Mutating a nanobody against an Oscillospiraceae thioredoxin

A lysine stands directly after the two closely spaced cysteines of this Oscillospiraceae thioredoxin, offering a partner both a positive charge and a long hydrocarbon stem. The binder built against this surface was a nanobody, numbered here sequentially along its chain rather than by an antibody scheme. All structures were computed, and every statement about binding rests on a prediction of the interface, not on a measurement.

Target sequence: MPARVSADNFESEVLESQIPVLVDFYSDSCVPCKKIAPVLSKLETEYAEKVKIVKINTNFDTEITEKYGIEATPTLVLLNKGDEVSRLKGAVSRDDIVSLIDNIKEQI

Starting nanobody: QVQLVESGGGLVQPGRSLRLSCAASGYDISDDQVAWYRQAPGKQRELVASILDTGRTYYADSVKGRFTISRDNGKNTVYLQMNSLKPEDTAVYYCNVDMTDYWGQGTQVTVSS

Computed backbone of the complex, before any changes:
Amino acid sequence: MPARVSADNFESEVLESQIPVLVDFYSDSCVPCKKIAPVLSKLETEYAEKVKIVKINTNFDTEITEKYGIEATPTLVLLNKGDEVSRLKGAVSRDDIVSLIDNIKEQI
Amino acid sequence: QVQLVESGGGLVQPGRSLRLSCAASGYDISDDQVAWYRQAPGKQRELVASILDTGRTYYADSVKGRFTISRDNGKNTVYLQMNSLKPEDTAVYYCNVDMTDYWGQGTQVTVSS
């Protein structure tokens, strides 16, 4: 299960990561967020050597949410060494997430 | 699988209070976010309140100042204290752990004269 990250550990868990980080921006009222959560948990295990998956609750971590211009949930932001590579937003499917992960090397 | 049991619902008059409990079994919720949701007949399920593992809380506007979410990790339980209840609070109340898609039977709260 992806760890929840906040302002307190965003630098160490995300910005300082040696592998790309997929950040799941979610909210507590978001129905599609609940549907992708188990998908992300399985992909976290399957792709552990290629990508780190974390989540940020937009109801609580508003400063980070604003910094990344999150306007809807879910929004998945792919970061490499702190730089945004791409993002997926809205009703995201498992196949969309897998394609994003599989194509990481081509985007960095 | 997390097993959650909601309890504490009932029929009460407007202005009265209820305390709901969400007891987890077979799983330690100490490190997890827990949230209360509610669903009235014919309506969508909506967020009521959320509490992080750190104890920080978030409330829907419709319940701010009236409801309080809390946790007792020693009892593996999350509570919803509902004060100044209104007829529009009538719903089945559910708890949910860490964005899982598991929903139990819930507990009915009815606020009526």

That lysine, the target's Lys34, lay in a helix and faced the nanobody's CDR3 and framework. Nearby, the target's Tyr26, Asp28 and Asn57 met CDR1, while its Arg4 and Phe60 met CDR2. In each round a script mutated the parent sequence, meaning the best design so far, and the variant was compared with that parent.

Round 1 introduced Y27H/S50N, which was predicted to diminish binding sharply. In CDR2, the binder's Ser50 had hydrogen-bonded to the target's Asp28 and rested against Phe60, whereas Tyr27 in CDR1 only grazed the target's Met1. The variant could not be placed reliably on the target, so its new contacts were unknown. Asparagine may have been too long for the space beside Asp28.

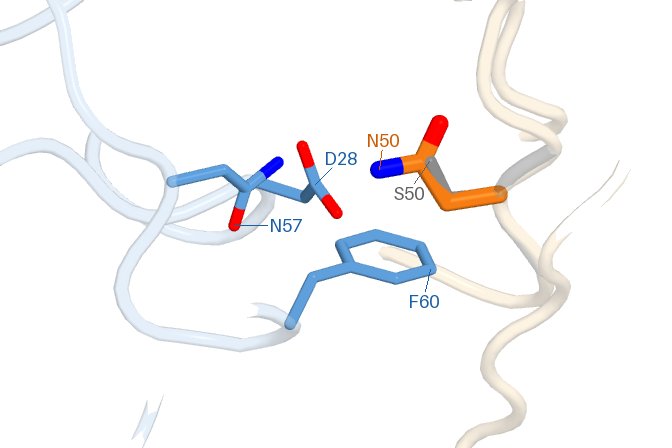
S50N laid onto the parent's pose near Asp28, Asn57 and Phe60, with the old side chain gray, the new one orange and target residues blue. Only one of the repeated predictions is pictured each time, with dashes for its possible hydrogen bonds; the discussion ignores those that don't recur across predictions.

In round 2, Q33K/S50W/R56F was predicted to diminish binding greatly. The binder's Gln33, in CDR1, had hydrogen-bonded to the target's Tyr26, Asp28 and Asn57, and Arg56 in CDR2 had bonded to the backbone of Phe60. No dependable pose emerged. A glutamine amide both donates and accepts hydrogen bonds while lysine only donates, and the two new aromatic rings added bulk, so several explanations were plausible.

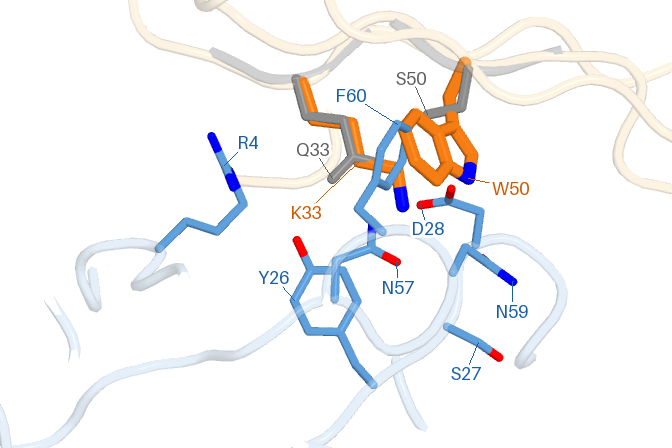
Q33K and S50W laid onto the parent's pose near the target's Tyr26, Asp28, Asn57 and Phe60.

L52W/M99K followed in round 3, with a steep predicted fall in binding. The binder's Leu52 (CDR2) had lain against the target's Arg4 and Phe60, and Met99 (CDR3) against Tyr26, Cys33 and Lys34. The modelled complex became uncertain. Tryptophan may have crowded the first site, and lysine would have brought a positive charge close to the target's own lysines.

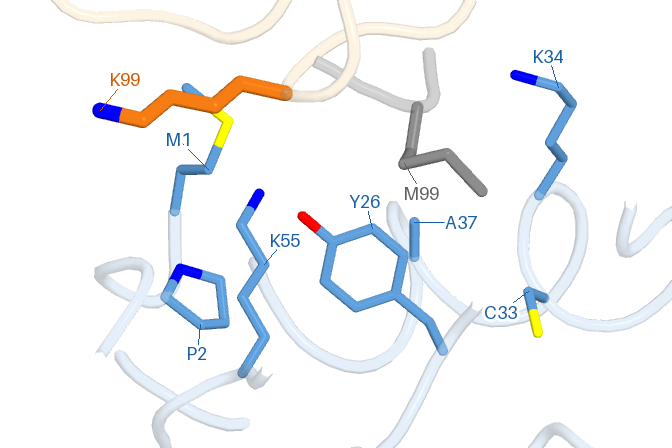
M99K laid onto the parent's pose near the target's Tyr26, Cys33, Lys34 and Lys55.

Round 4 tested R56S/D101E, and predicted binding was much diminished. Serine was probably too short to reproduce the contacts of the binder's Arg56 with the target's Phe60, while Asp101 in CDR3 had merely brushed Lys34. Without a trustworthy pose, neither replacement could be inspected.

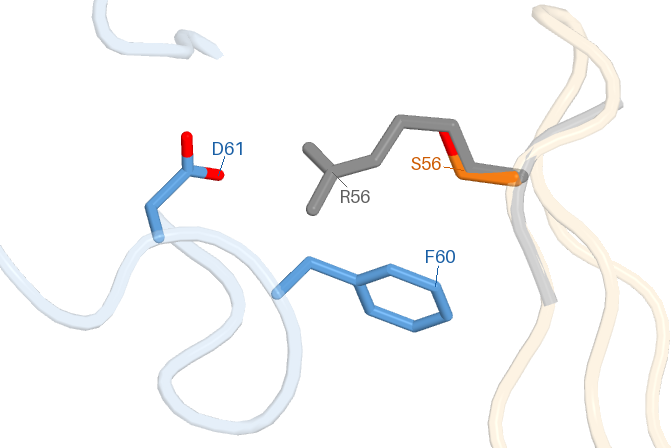
R56S laid onto the parent's pose beside the target's Phe60 and Asp61.

Q33V/Y58H, in round 5, was also predicted to diminish binding heavily, and its placement was unresolved. Valine has no polar group with which to replace the hydrogen bonds of the binder's Gln33. Tyr58 in CDR2, which had leaned on the target's Asn59 and Phe60, changed at the same time, so the cost could not be assigned. The starting nanobody remained the parent.

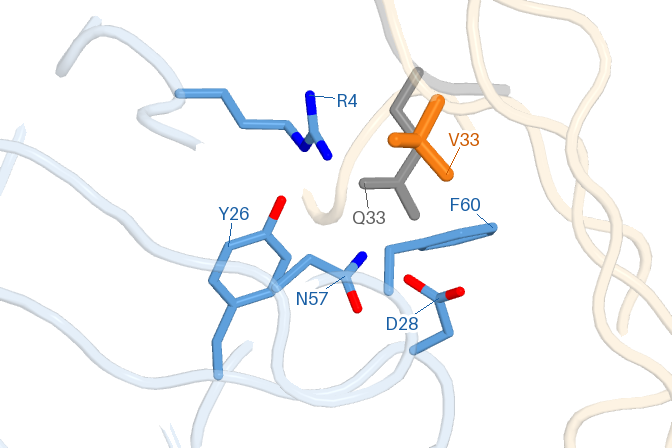
Q33V with the target's Tyr26, Asp28 and Asn57.

Round 6 combined V34T/Y58G/D101E, which was predicted to boost binding. The binder's position 34, in CDR1, made no lasting target contact before or after. Gly58 gave up the tyrosine's packing and only skimmed the target's Phe60, and Glu101 lightly touched Lys34, Lys35 and Pro38.

These contacts did little to explain the gain, but others shifted. The binder's Asp32 gained a salt bridge to the target's Lys55 and packing on Met1, and Gln33 settled against Tyr26. Meanwhile the binder's Tyr37 let go of Lys34, and Met99 left Tyr26. The nanobody may have reseated slightly. All three mutations entered the parent sequence, including D101E, which had been part of the losing pair in round 4.

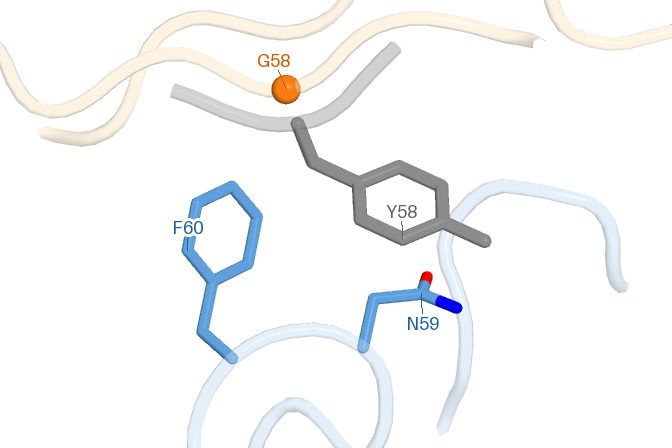
Y58G next to the target's Asn59 and Phe60.

With R56V/D98N in round 7, predicted binding dropped a long way and no pose was convincing. The binder's Asp98, in CDR3, had formed salt bridges with the target's Lys34 and Lys55, which neutral asparagine cannot make. Valine at position 56 also lacked the reach of the arginine that had lain on the target's Phe60.

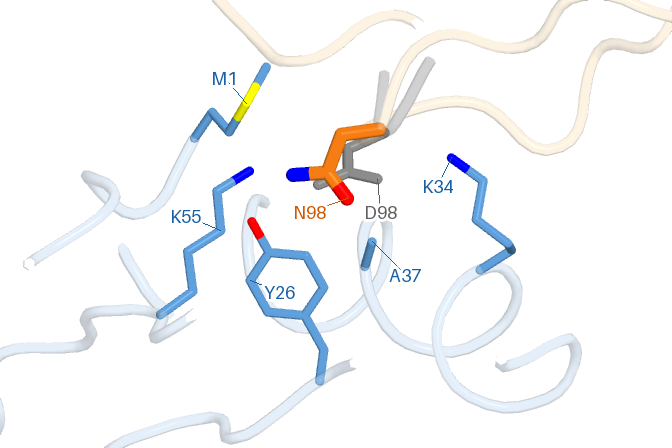
D98N laid onto the parent's pose near the target's Lys34, Ala37 and Lys55.

Round 8 brought N96H/M99S, a CDR3 pair predicted to diminish binding severely. The binder's Asn96 had both hydrogen-bonded to and pressed against the target's Lys34, and Met99 now rested on Met1. The variant's position was indeterminate. A histidine ring might not have matched the amide's geometry, and serine offered little nonpolar surface.

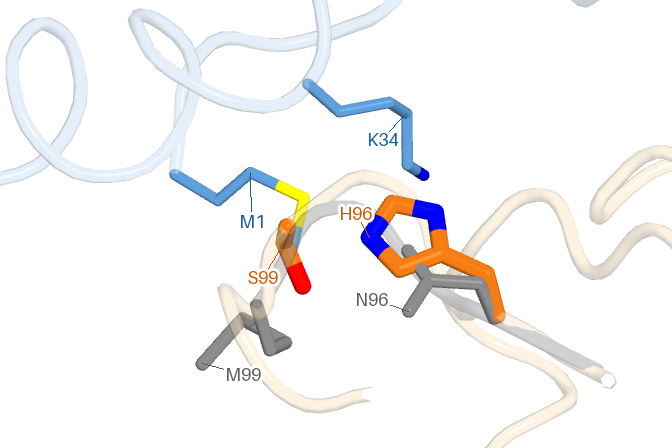
N96H and M99S laid onto the parent's pose with the target's Met1 and Lys34.

For L52A/E101Q in round 9, the prediction was a large loss of binding, with no settled pose. Alanine removed most of the binder side chain that had touched the target's Arg4 and Phe60, possibly leaving a gap. Glutamine removed a negative charge near the target's Lys34 and Lys35, although that contact had been faint.

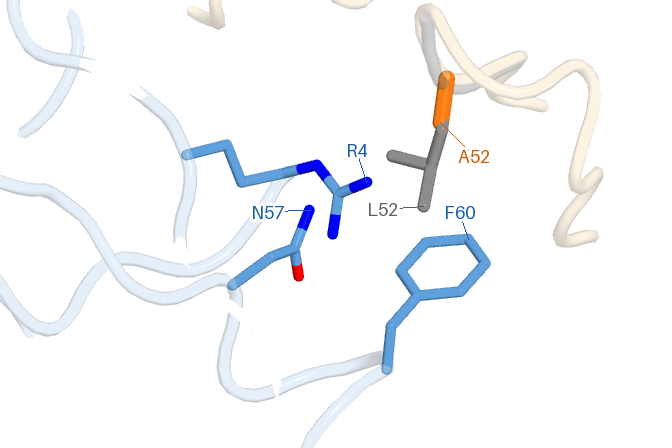
L52A laid onto the parent's pose near the target's Arg4, Asn57 and Phe60.

In round 10, M99W/E101T was predicted to diminish binding substantially. Where the binder's Met99 had packed only on the target's Met1, Trp99 also reached Tyr26, Asp28, Lys34 and Lys55. Thr101 drifted from the target's helix to graze Met1. The binder's Tyr37 and Thr100 gained packing on Lys34, but Asn96 lost both its packing and its hydrogen bond there, and Asp32 left Met1. The large ring may have won its contacts by displacing better ones, a reminder that a broader footprint need not improve a design.

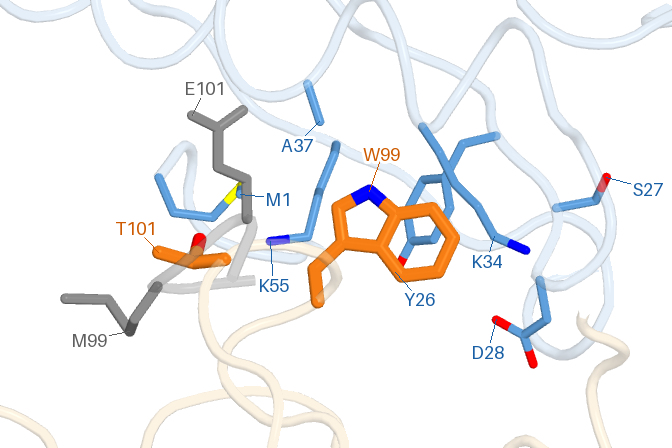
M99W and E101T, with the old binder laid onto the new pose, near the target's Met1, Tyr26, Asp28, Lys34 and Lys55.

Round 11 tried L52I/R56M in CDR2, and binding was predicted to fall markedly. Both original side chains had lain on the target's Phe60, and the variant had no reliable placement. Isoleucine branches closer to the backbone than leucine, and methionine has much of arginine's length without its charge, so either exact shape or charge may have mattered.

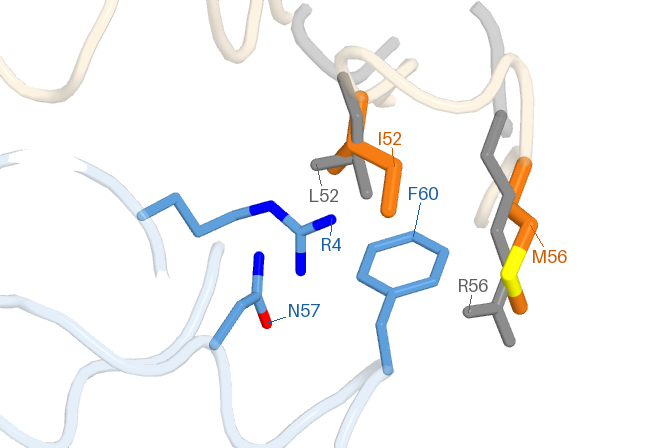
L52I and R56M beside the target's Arg4, Asn57 and Phe60.

T57G/D98W, in round 12, was predicted to boost binding. The binder's position 57, in CDR2, just brushed the target's Phe60 with either residue. At position 98, the salt bridges to the target's Lys34 and Lys55 gave way to an indole ring packed against Tyr26, Asp28, Cys33, Lys34, Ala37 and Lys55. The backbones of the binder's Trp98 and Thr100 hydrogen-bonded to Lys34, and Glu101 packed on Pro38, although Tyr37 lost its bond to the target's Asp28 backbone.

Lysine stems are nonpolar, and together with the neighboring tyrosine, cysteine and alanine they could cradle a ring while backbone atoms satisfied the charged tip of Lys34. This made tryptophan the likelier contributor, though it was not tested alone. Both mutations were carried forward.

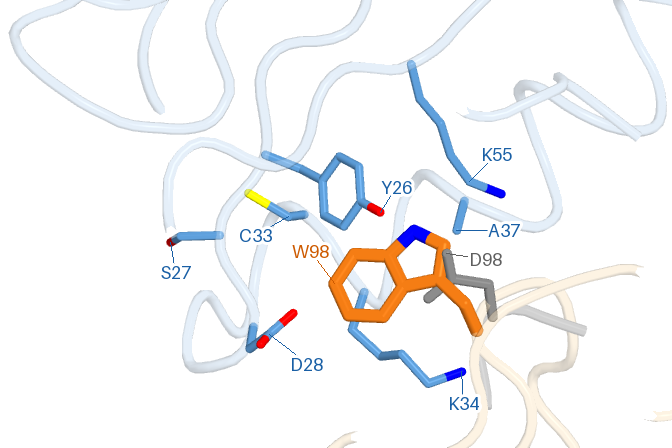
D98W among the target's Tyr26, Asp28, Cys33, Lys34, Ala37 and Lys55.

Round 13 made L52M/T54V in CDR2, which was predicted to diminish binding considerably and left the pose in doubt. Flexible methionine may have fitted less well than the binder's Leu52 against the target's Arg4 and Phe60. Thr54 had only skirted Arg4, and valine placed a wholly nonpolar group near that charge.

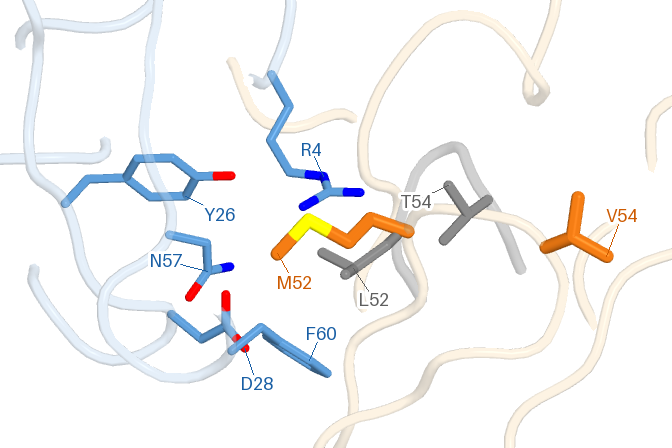
L52M and T54V laid onto the parent's pose near the target's Arg4 and Phe60.

A large predicted decline followed Y27M/L52E/G57D in round 14. The binder's Tyr27 had by then packed on the target's Met1, while Gly57 was scarcely involved. Glutamate at position 52 could in principle have paired with the target's Arg4, but it would also have put a charge against Phe60. No credible complex was available to check this.

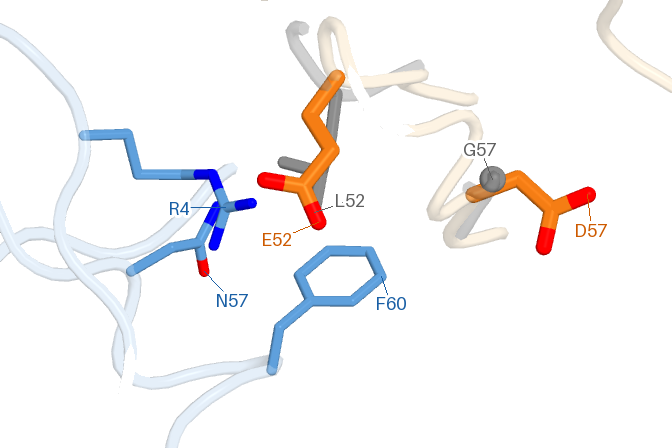
L52E and G57D laid onto the parent's pose near the target's Arg4, Asn57 and Phe60.

In round 15, Q33E/G57T/W98D was predicted to diminish binding strongly. The binder's Glu33 kept the hydrogen bonds to the target's Tyr26 and Asn57, but faced Asp28 with a like charge instead of bonding to it. Thr57 still only grazed Phe60. Asp98 exchanged the tryptophan's broad packing for a salt bridge to Lys55, and the backbone bonds from binder residues 97, 98 and 100 to Lys34 disappeared. The binder's Tyr37 regained bonds to Asp28 and Lys34, evidently too little compensation. Since two of these mutations undid round 12, repulsion at position 33 could not take all the blame.

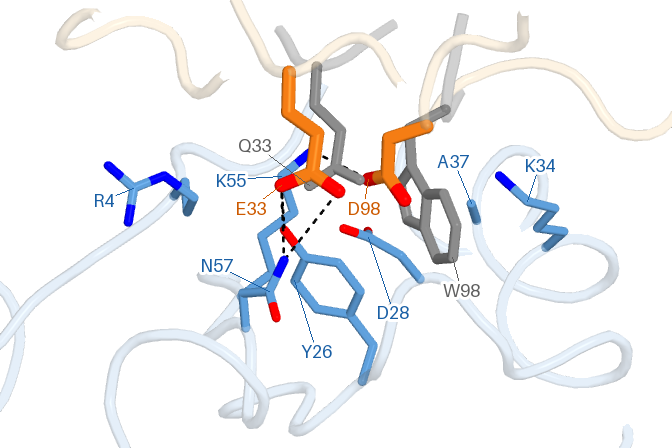
W98D and Q33E with the target's Tyr26, Asp28, Lys34, Lys55 and Asn57.

Round 16 paired L52E/N96L, and predicted binding was greatly diminished, again without a secure pose. A charge replaced the binder's nonpolar contact with the target's Phe60, and leucine at position 96 could not make the asparagine's hydrogen bond to Lys34. Either mismatch might have sufficed.

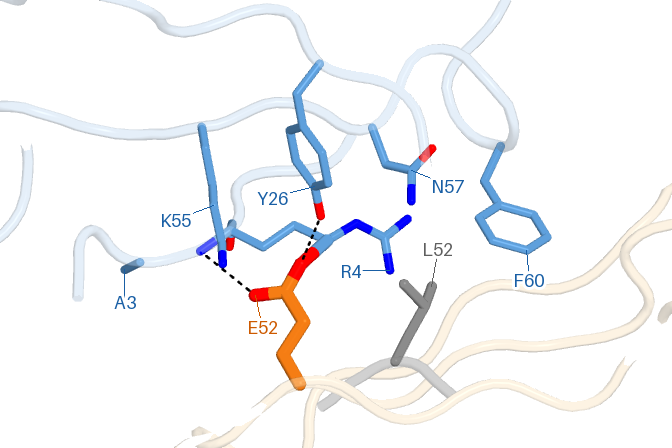
L52E near the target's Arg4, Asn57 and Phe60.

S50P/T54D came in round 17 and was predicted to boost binding. The binder's Pro50 packed against the target's Asp28 in place of serine's hydrogen bond, suggesting that compactness mattered more there than the hydroxyl. Asp54 turned a glancing contact with the target's Arg4 into a salt bridge, and the neighboring Asp53 gained packing on the same arginine. The binder's Arg56 formed a salt bridge with the target's Asp61, while also coming close to the like charge of Arg4. Better charge pairing was a plausible source of the gain, though the two mutations were not separated. Both joined the parent sequence.

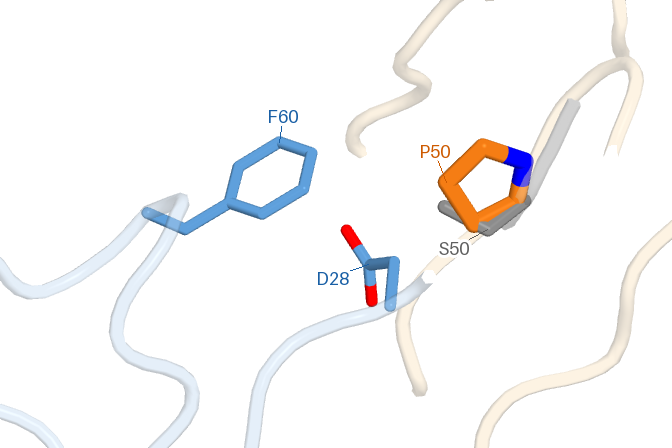
S50P beside the target's Asp28 and Phe60.

Round 18 tested Q33Y/P50S/W98E, which was predicted to diminish binding drastically. The binder lost the Gln33 amide that bonded to the target's Tyr26, Asp28 and Asn57, the proline against Asp28, and the Trp98 ring beside Lys34. No pose could be trusted. Serine had been tolerated at position 50 in earlier parents, so the other two mutations were the likelier causes.

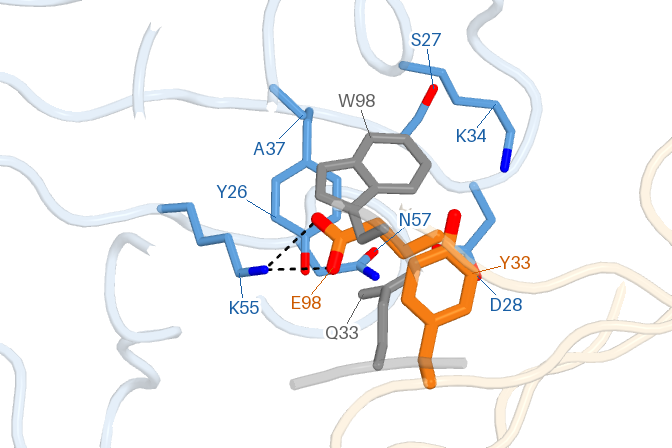
W98E and Q33Y near the target's Tyr26, Asp28, Lys34, Lys55 and Asn57.

The best design was therefore the one from round 17, carrying V34T/S50P/T54D/T57G/Y58G/D98W/D101E. It was predicted to bind far better than the starting nanobody, with a confidently modelled interface.

Final nanobody: QVQLVESGGGLVQPGRSLRLSCAASGYDISDDQTAWYRQAPGKQRELVAPILDDGRGGYADSVKGRFTISRDNGKNTVYLQMNSLKPEDTAVYYCNVWMTEYWGQGTQVTVSS

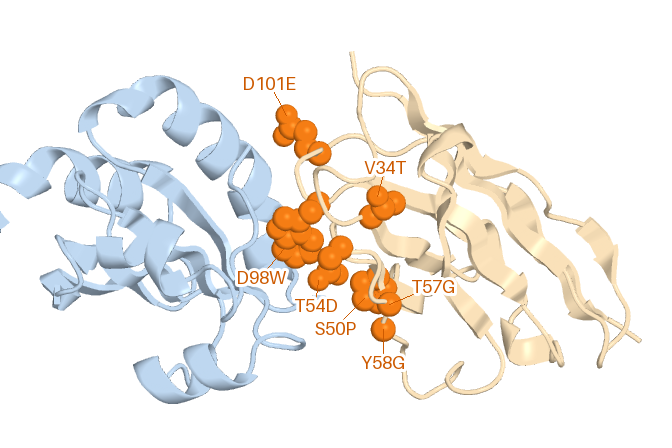
The whole final complex, with the target pale blue, the binder pale orange and the side chains that differ from the start as orange spheres.

Because mutations always arrived in groups, the preferences drawn from these rounds are inferences. Around the target's Lys34, the predictions favor a large aromatic side chain at binder position 98, lying against Tyr26, Cys33, Ala37 and Lys55, with Asn96 and the CDR3 backbone supplying hydrogen bonds. At binder position 33 they favor a neutral amide able to bond to the target's Tyr26, Asp28 and Asn57 together, with a compact residue at position 50 beside Asp28. Against the target's Arg4 and Phe60 they favor leucine at binder position 52, accompanied by arginine at 56 reaching toward Asp61. Acidic residues suit binder positions 53 and 54, facing Arg4, and position 32, facing Lys55, while glycine is accepted at 57 and 58.

The predictions argue against a negative charge at binder position 33, bulk at 50, and trading the ring at 98 for an acid merely because lysines are nearby. They also counsel leaving the binder's Gln33, Leu52, Arg56, Asn96 and Met99 in place, since every variant that replaced one of them, even conservatively, was predicted to bind much more weakly.